Shaping an antibody Fv against tubulin-specific chaperone A

The target is tubulin-specific chaperone A from Chlorella: MSDEDKRSLKVKAGVVKRLRKELDMYAAEVATETAKVQQLRDAGADPHDIKYQENILAESSAMLPDTRQRLEEAFRELQGLVEELGDGLAGSEELVQAEEQIAAVQPLFA

The starting Fv, numbered sequentially along each chain: VH: EVQLQESGPSLVKPSQTLSLTCSVTGDSISGKAWSWIRKFPGNKLEYMGYIDYEGLASYHPSLKSRISITRDTSKNQHYLQLSSVTTEDTATYYCANLRGEYWGEGTLVTVSA VL: DIVLTQSPATLSVTPGDSVSLSCRASQSVKSYLHWYQQKSHESPRLLIKYANLLMSGIPSRFSGSGSGTDFTLSINSVETEDFGMYFCQQSLKSISTFGGGTKLEIK

Here is the predicted structure of the unmutated complex.
Amino acid sequence: MSDEDKRSLKVKAGVVKRLRKELDMYAAEVATETAKVQQLRDAGADPHDIKYQENILAESSAMLPDTRQRLEEAFRELQGLVEELGDGLAGSEELVQAEEQIAAVQPLFA
Amino acid sequence: EVQLQESGPSLVKPSQTLSLTCSVTGDSISGKAWSWIRKFPGNKLEYMGYIDYEGLASYHPSLKSRISITRDTSKNQHYLQLSSVTTEDTATYYCANLRGEYWGEGTLVTVSA
Amino acid sequence: DIVLTQSPATLSVTPGDSVSLSCRASQSVKSYLHWYQQKSHESPRLLIKYANLLMSGIPSRFSGSGSGTDFTLSINSVETEDFGMYFCQQSLKSISTFGGGTKLEIK
Repeated sequence: MSDEDKRSLKVKAGVVKRLRKELDMYAAEVATETAKVQQLRDAGADPHDIKYQENILAESSAMLPDTRQRLEEAFRELQGLVEELGDGLAGSEELVQAEEQIAAVQPLFA
Repeated sequence: EVQLQESGPSLVKPSQTLSLTCSVTGDSISGKAWSWIRKFPGNKLEYMGYIDYEGLASYHPSLKSRISITRDTSKNQHYLQLSSVTTEDTATYYCANLRGEYWGEGTLVTVSA
Repeated sequence: DIVLTQSPATLSVTPGDSVSLSCRASQSVKSYLHWYQQKSHESPRLLIKYANLLMSGIPSRFSGSGSGTDFTLSINSVETEDFGMYFCQQSLKSISTFGGGTKLEIK
């Protein structure tokens, strides 16, 4: 029971940690591609080249809402598990890690 | 999950046209861009060209006179044609999405008399 | 064309070693430089986009750095699954080019 509960906390906290990194990665990718679109516009590049780069940016930008939604789902699941198991696992490494992930994500979802 | 699969002949004679198909599953090819890349013996990679979201192709300058990249959105496939092949066109041919995240398994095409 | 020169051509190491692979561009590609891994009989696998953005599912022992003309792929504590070919690619131009590759092999 306790080992299974610790493993479940570890797995769900890991999902949150991974999705946080993915969201940051897509955000940074979008920022880089936004800069390239602006550079092409400022240089007066061929409209076809600008539209091509705008579509690259749009593909990357579409990843943000999907990743954010998956992160929210994983975050809510982890919150629920910590609430269920917190008293029984107080002080455990797995609970501490789970609480750290919750604290890091909480500002995104109020 | 997006998957890409190349298909076509593994042996082509010099002066013939090499024709390959990339079949895409798990996503629509319409409104997205798709590339062809080849790897020569000796591990040299060459980006051959791409077809954009509107169906307009762009090609490597060295191939421009003999390459064609097209698509059929109803079959969810895109195609490579390379005319007037020589033994120097012997390579493994890959299709990929423009972002480079999804690649086909590759298909070895040998050009030999 | 923008030429990407990778060095060394071959790098022989023991698992646990940390290594750096170099990619030098013939002209500035700003941050539009990407890294791929290709193991024997496999398709290329995108590791890093835009010089330093690690792709989802790639181990954190991989990292990238550089801008302009000089770029580095670093592997901290090489593991046995890391052996294979590594290629850099520039996307400053929409028709991109690849480096000649670095073979990472067991010593």

Every structure here is a model, and every effect on binding is computed rather than measured.

Q: Is light-chain L54→W, in CDR-L2, predicted to be tolerated without loss of affinity?

A: No, predicted affinity falls sharply, and the starting design remains the template. The leucine only grazes target M25, yet with tryptophan the Fv cannot be placed reliably on the target. So faint a contact does not explain the loss, though the bulky ring may disturb the loop.

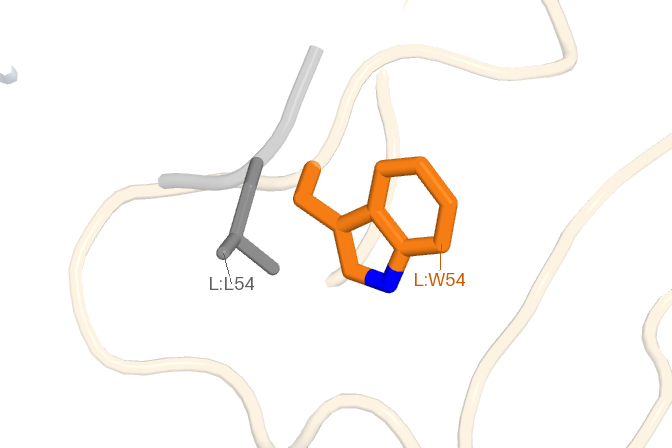
Light-chain L54→W, with the old side chain gray and the new one orange; target residues are blue in close-ups, but none is near enough to appear here. Only one of the repeated predictions is pictured each time, with dashes for its possible hydrogen bonds; only those that persist from model to model count as bonds in the text.

Q: Relative to the template, would light-chain S91→D, in CDR-L3, be expected to raise or lower binding?

A: Raise it, most likely, and this mutant becomes the template. Serine offers only a backbone hydrogen bond to target K36. Aspartate keeps that bond, adds a salt bridge to the same lysine, and both touches and hydrogen-bonds to target Y52. A short carboxylate seems well suited to a spot between a positive charge and a hydroxyl. Nearby, light-chain Y32 gains a hydrogen bond to target Q39, while light-chain L92 loses its backbone bond to target K36.

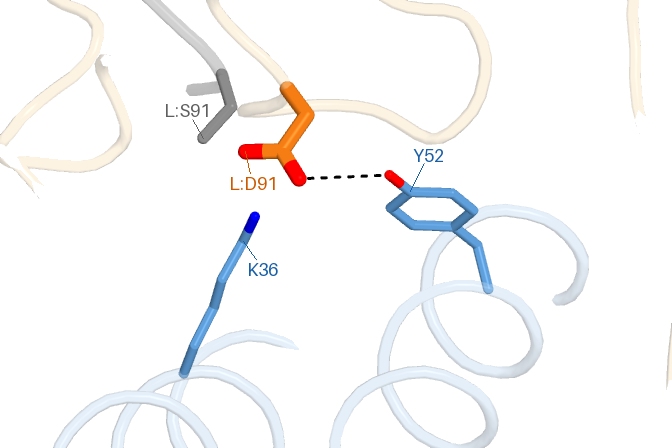
Light-chain S91→D with target K36 and Y52.

Q: Is the light-chain Y32→W/Y50→F mutant predicted to strengthen or weaken binding?

A: It is predicted to weaken it, so both tyrosines stay. In CDR-L1, tryptophan lies against target T32 and K36 but lacks the tyrosine's hydrogen bond to target Q39. In CDR-L2, phenylalanine covers target E29, T32 and E33 but has no hydroxyl to bond with E33. Aromatic bulk alone appears insufficient on this polar helix, although the cost cannot be assigned to either change.

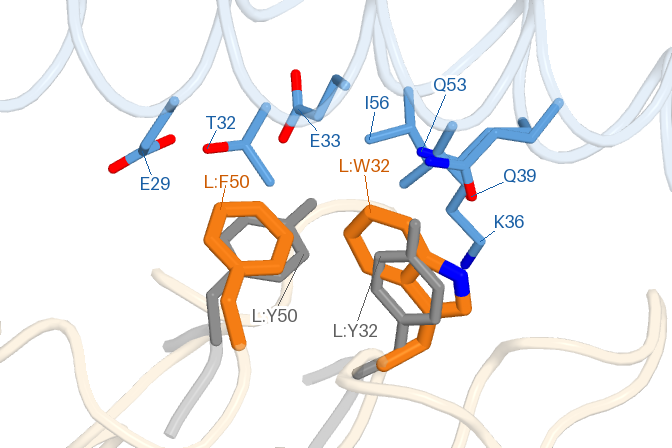
Light-chain Y32→W/Y50→F with target residues including E29, T32, E33, K36 and Q39.

Q: Is light-chain Y32→R/Y50→L likely to make the binder stickier toward the target?

A: No, likely far less sticky, and the template stands. The tyrosines rested on target T32, E33 and K36 and hydrogen-bonded to target E33 and Q39, whereas the mutant has no dependable modeled position. Removing both rings and their hydroxyls plausibly takes away too much of the contact surface.

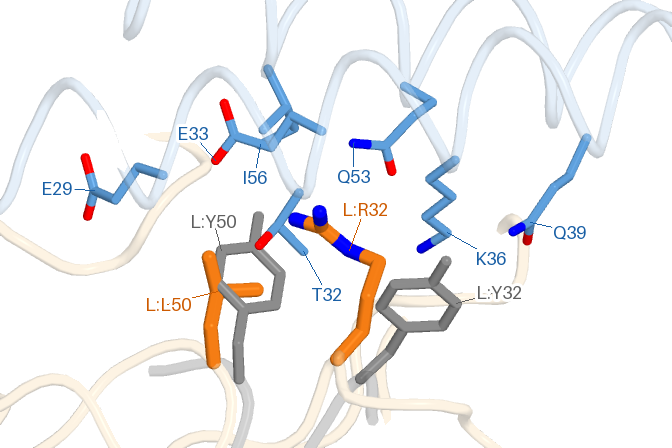
Light-chain Y32→R/Y50→L laid onto the earlier design's pose, with target residues including T32, E33, K36 and Q39.

Q: Is the heavy-chain E54→K/L98→E mutant modeled as a tighter or a looser binder than the template?

A: Much looser in the model, so neither change is kept. E54, in CDR-H2, formed a salt bridge with target K51, and L98, in CDR-H3, nestled against target Y52, N55 and I56. No trustworthy complex emerges for the mutant. Lysine would face a like charge and glutamate would bring charge into a largely hydrophobic contact, so either could be responsible.

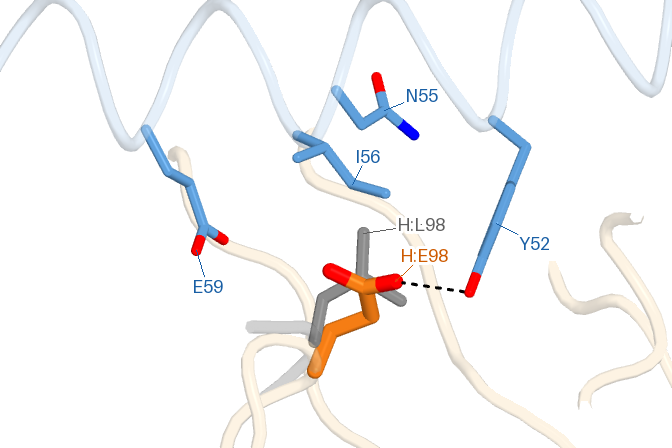
Heavy-chain L98→E with target Y52, N55, I56 and E59.

Q: Is light-chain S94→Q, in CDR-L3, tolerated without loss of predicted affinity?

A: No, predicted affinity is lost, and serine stays. Serine hydrogen-bonds to target D49 through both backbone and side chain, and it touches target Y52. Glutamine retains only the Y52 contact, and light-chain D91 loses its hold on that tyrosine. The longer side chain probably cannot reproduce the serine's close fit.

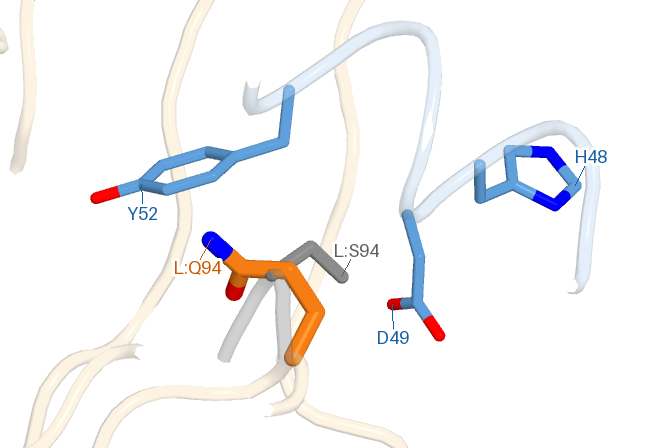
Light-chain S94→Q with target H48, D49 and Y52.

Q: Would light-chain L92→V, also in CDR-L3, be expected to raise or lower binding relative to the template?

A: Raise it, most likely, and valine is carried forward. Both residues merely brush target K36, so the local contacts do not explain the gain. Elsewhere, heavy-chain Y53 acquires a backbone hydrogen bond to target N55. The smaller, beta-branched side chain may let the Fv settle a little differently.

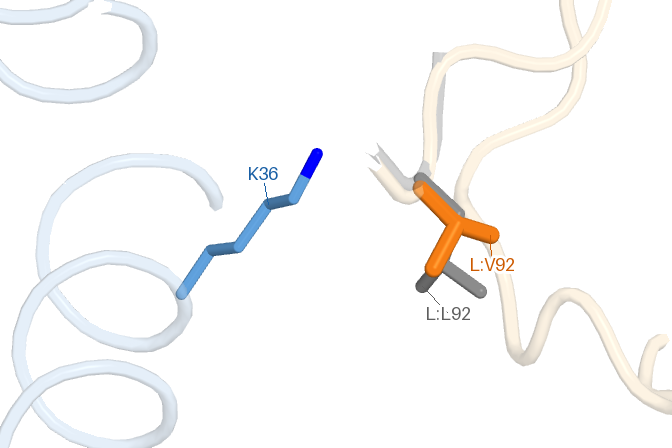
Light-chain L92→V beside target K36.

Q: Is the light-chain S94→T mutant predicted to strengthen or weaken binding?

A: It is predicted to weaken it, and the template is unchanged. Threonine preserves the serine's contacts with target D49 and Y52 and even adds a hydrogen bond to the backbone of target H48. However, light-chain D91 loses its hydrogen bond to target Y52, and heavy-chain Y53 loses its bond to target N55. The extra methyl group may nudge the interface enough to outweigh the local gain.

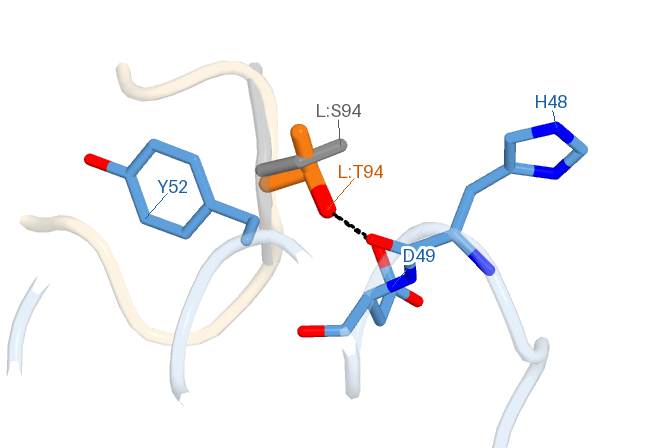
Light-chain S94→T with target H48, D49 and Y52.

Q: Is heavy-chain Y53→R/light-chain S31→K likely to make the binder stickier?

A: Yes, likely stickier, and both changes enter the template. In CDR-H2, arginine keeps the tyrosine's contact and backbone hydrogen bond with target N55. In CDR-L1, lysine lies against target T32, which serine hardly reached. The gain comes even though light-chain D91 loses its salt bridge to target K36. Added positive charge may suit this glutamate-rich face of the target, but neither change is tested alone.

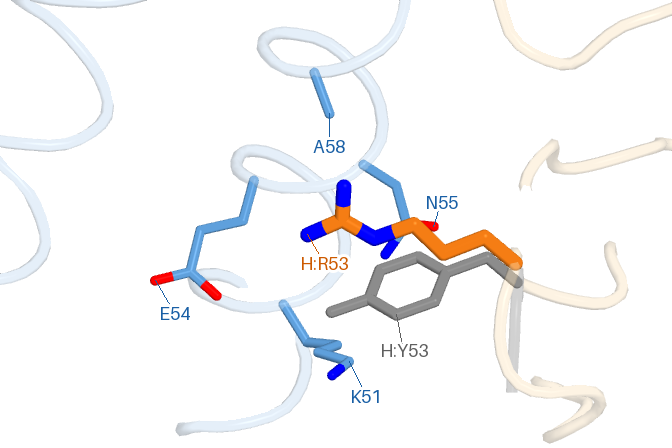
Heavy-chain Y53→R with target K51, E54, N55 and A58.

Q: Relative to the template, is light-chain Y50→S/D91→G computed to bind more tightly or more loosely?

A: Far more loosely, by prediction, so the pair is dropped. Serine makes no lasting contact where tyrosine spanned target E29, T32 and E33. Glycine trades the aspartate's bonds to target K36 and Y52 for a backbone bond to target Q53. The salt bridge from heavy-chain E54 to target K51 also disappears. Shrinking both side chains probably leaves the light chain poorly supported.

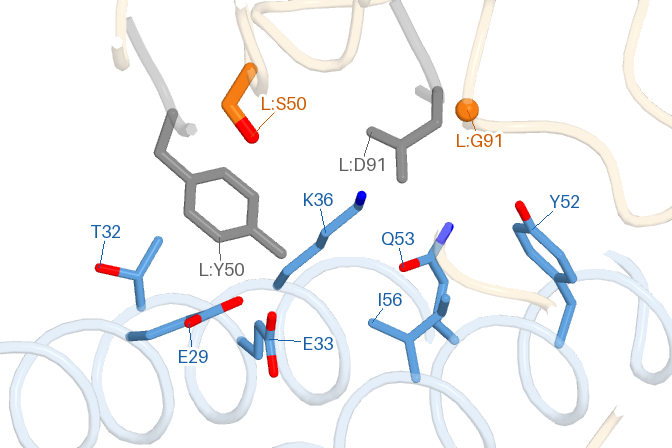
Light-chain Y50→S/D91→G with target residues including E29, E33, K36, Y52 and Q53.

Q: Is light-chain V92→N expected to be tolerated without loss of affinity?

A: Yes, with predicted affinity about unchanged, and the template keeps valine. In the current template, valine makes a backbone hydrogen bond to target K36, and asparagine adds a side-chain bond to it. Meanwhile, hydrogen bonds from light-chain Y32 to target Q39 and from light-chain S94 to target D49 are lost, so gains and losses may cancel.

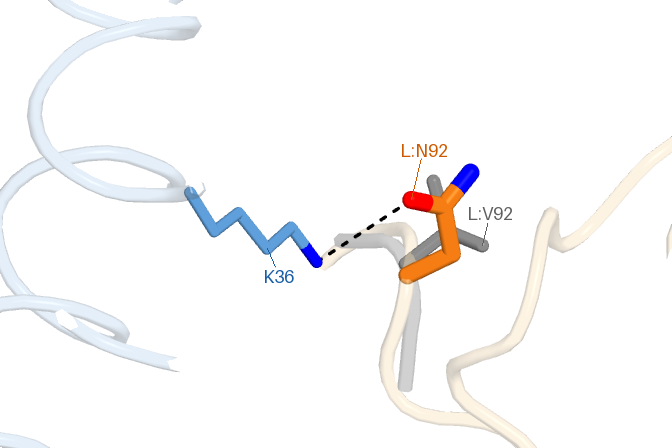
Light-chain V92→N beside target K36.

Q: Would light-chain I95→L, in CDR-L3, be expected to raise or lower binding?

A: Neither; it would likely leave binding about the same, and isoleucine stays. Neither residue is in sustained contact with the target, so exchanging these similar hydrophobic side chains presumably matters little to the interface.

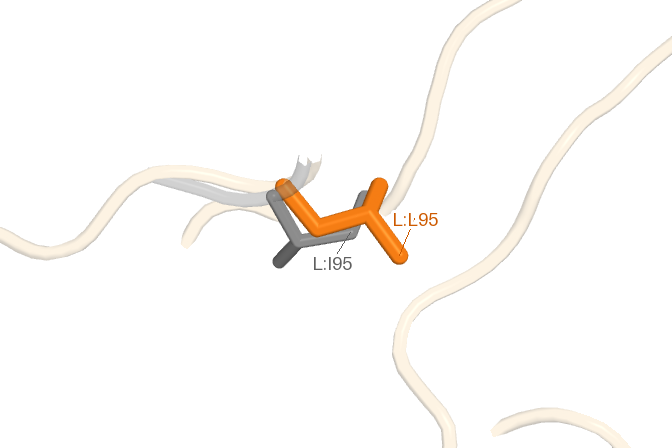
Light-chain I95→L, with no target residue near enough to be drawn.

Q: Is the light-chain Y50→N mutant predicted to strengthen or weaken binding?

A: It is predicted to weaken it, so tyrosine remains. Asparagine reaches only target T32, giving up the contacts with target E29 and E33, including the hydrogen bond to the latter. This change isolates the position, and it suggests that a small polar group cannot replace a broad ring tipped with a hydroxyl.

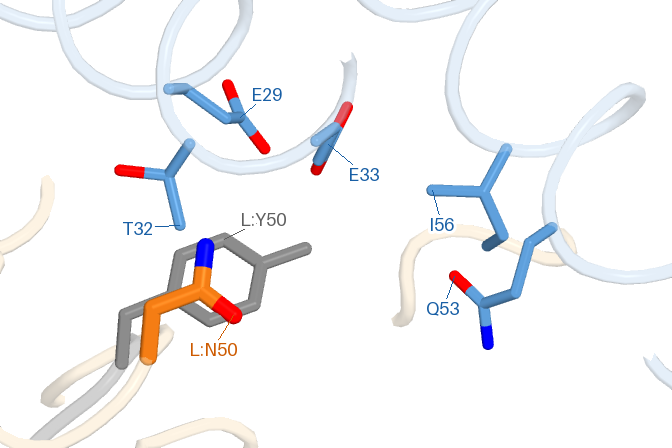
Light-chain Y50→N with target E29, T32, E33, Q53 and I56.

Q: Is light-chain S56→P, in CDR-L2, likely to make the binder stickier?

A: No, binding is likely about unchanged, and serine is retained. Both residues sit against target E22 and M25, and proline also reaches target Y26. This extra contact at the edge of the site appears to be worth little.

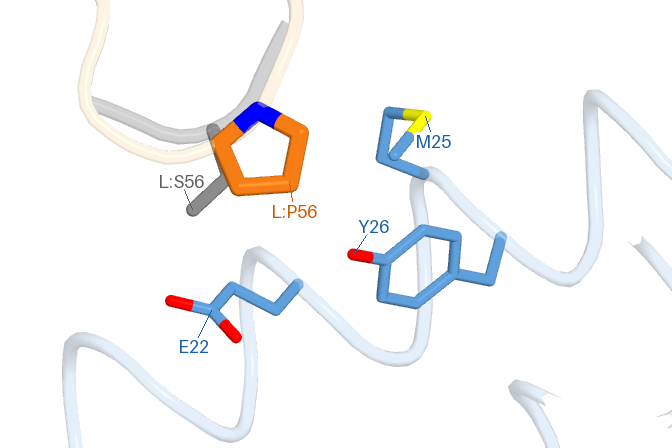
Light-chain S56→P with target E22, M25 and Y26.

Q: Is the light-chain Y32→K mutant modeled as a tighter or a looser binder than the template?

A: Much looser in the model, and the change is discarded. Tyrosine leans on target K36 and hydrogen-bonds to target Q39. Lysine instead forms a salt bridge with target E33 and a hydrogen bond with target Q53, while light-chain K31 loses contact with target T32. The new polar bonds apparently cannot make up for the ring's fit against the helix.

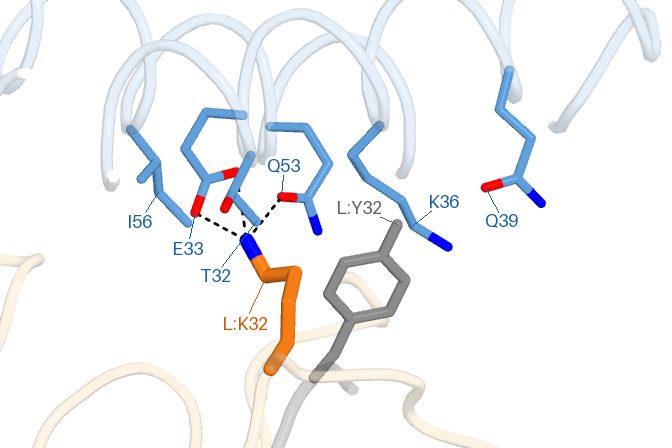
Light-chain Y32→K with target residues including E33, K36, Q39 and Q53.

Q: Is light-chain K93→Y, in CDR-L3, tolerated without loss of predicted affinity?

A: Yes, predicted affinity stays about level, and the template keeps lysine. Either side chain rests against target D49. The lysine makes no salt bridge there in the template, which may be why its charge is dispensable.

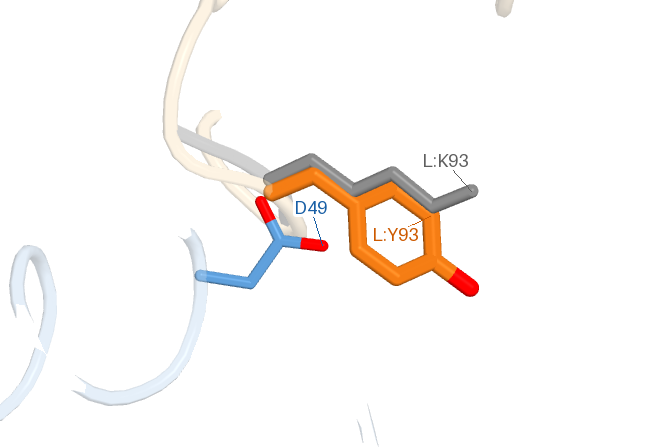
Light-chain K93→Y beside target D49.

The best design overall carries heavy-chain Y53→R and light-chain S31→K/S91→D/L92→V, and it is predicted to bind far better than the start, with a confidently modeled interface.

Its sequence: VH: EVQLQESGPSLVKPSQTLSLTCSVTGDSISGKAWSWIRKFPGNKLEYMGYIDREGLASYHPSLKSRISITRDTSKNQHYLQLSSVTTEDTATYYCANLRGEYWGEGTLVTVSA VL: DIVLTQSPATLSVTPGDSVSLSCRASQSVKKYLHWYQQKSHESPRLLIKYANLLMSGIPSRFSGSGSGTDFTLSINSVETEDFGMYFCQQDVKSISTFGGGTKLEIK

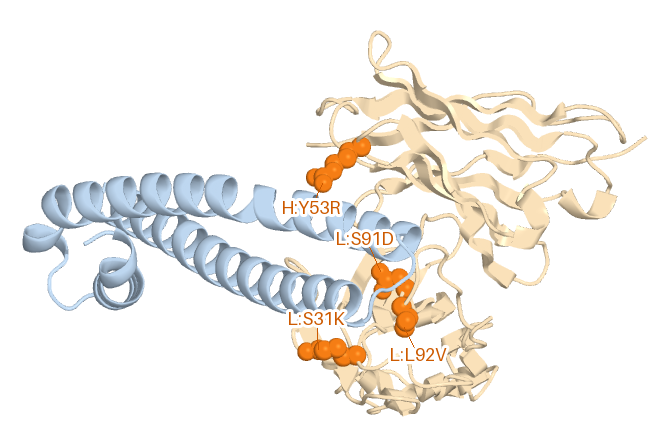
The whole final complex, with the target pale blue, the binder pale orange and the side chains that differ from the start as orange spheres.

On this helical target, the predictions favor tyrosines at light-chain 32 and 50, whose rings cover the stretch from target E29 to K36 while they hydrogen-bond to target Q39 and E33. In CDR-L3 they favor aspartate at 91 to link target K36 and Y52, a compact valine or asparagine at 92, and serine at 94 beside target D49. Heavy-chain R53 and light-chain K31 are favored as a pair.

The modeled interface also rests on heavy-chain L98, a hydrophobic partner for target Y52 and I56, and on matched charges: heavy-chain E54 with target K51, heavy-chain R99 with target E29, and light-chain K49 with target E29 and E33. None of these is tested singly. Light-chain 56, 93 and 95 accept the changes tried with little predicted effect.

The predictions argue against replacing either of those light-chain tyrosines, enlarging light-chain S94, putting tryptophan at light-chain 54, or reversing the charge at heavy-chain 54 while making 98 acidic. They also favor judging a change across the whole interface, since a new hydrogen bond or salt bridge can come at the price of contacts elsewhere.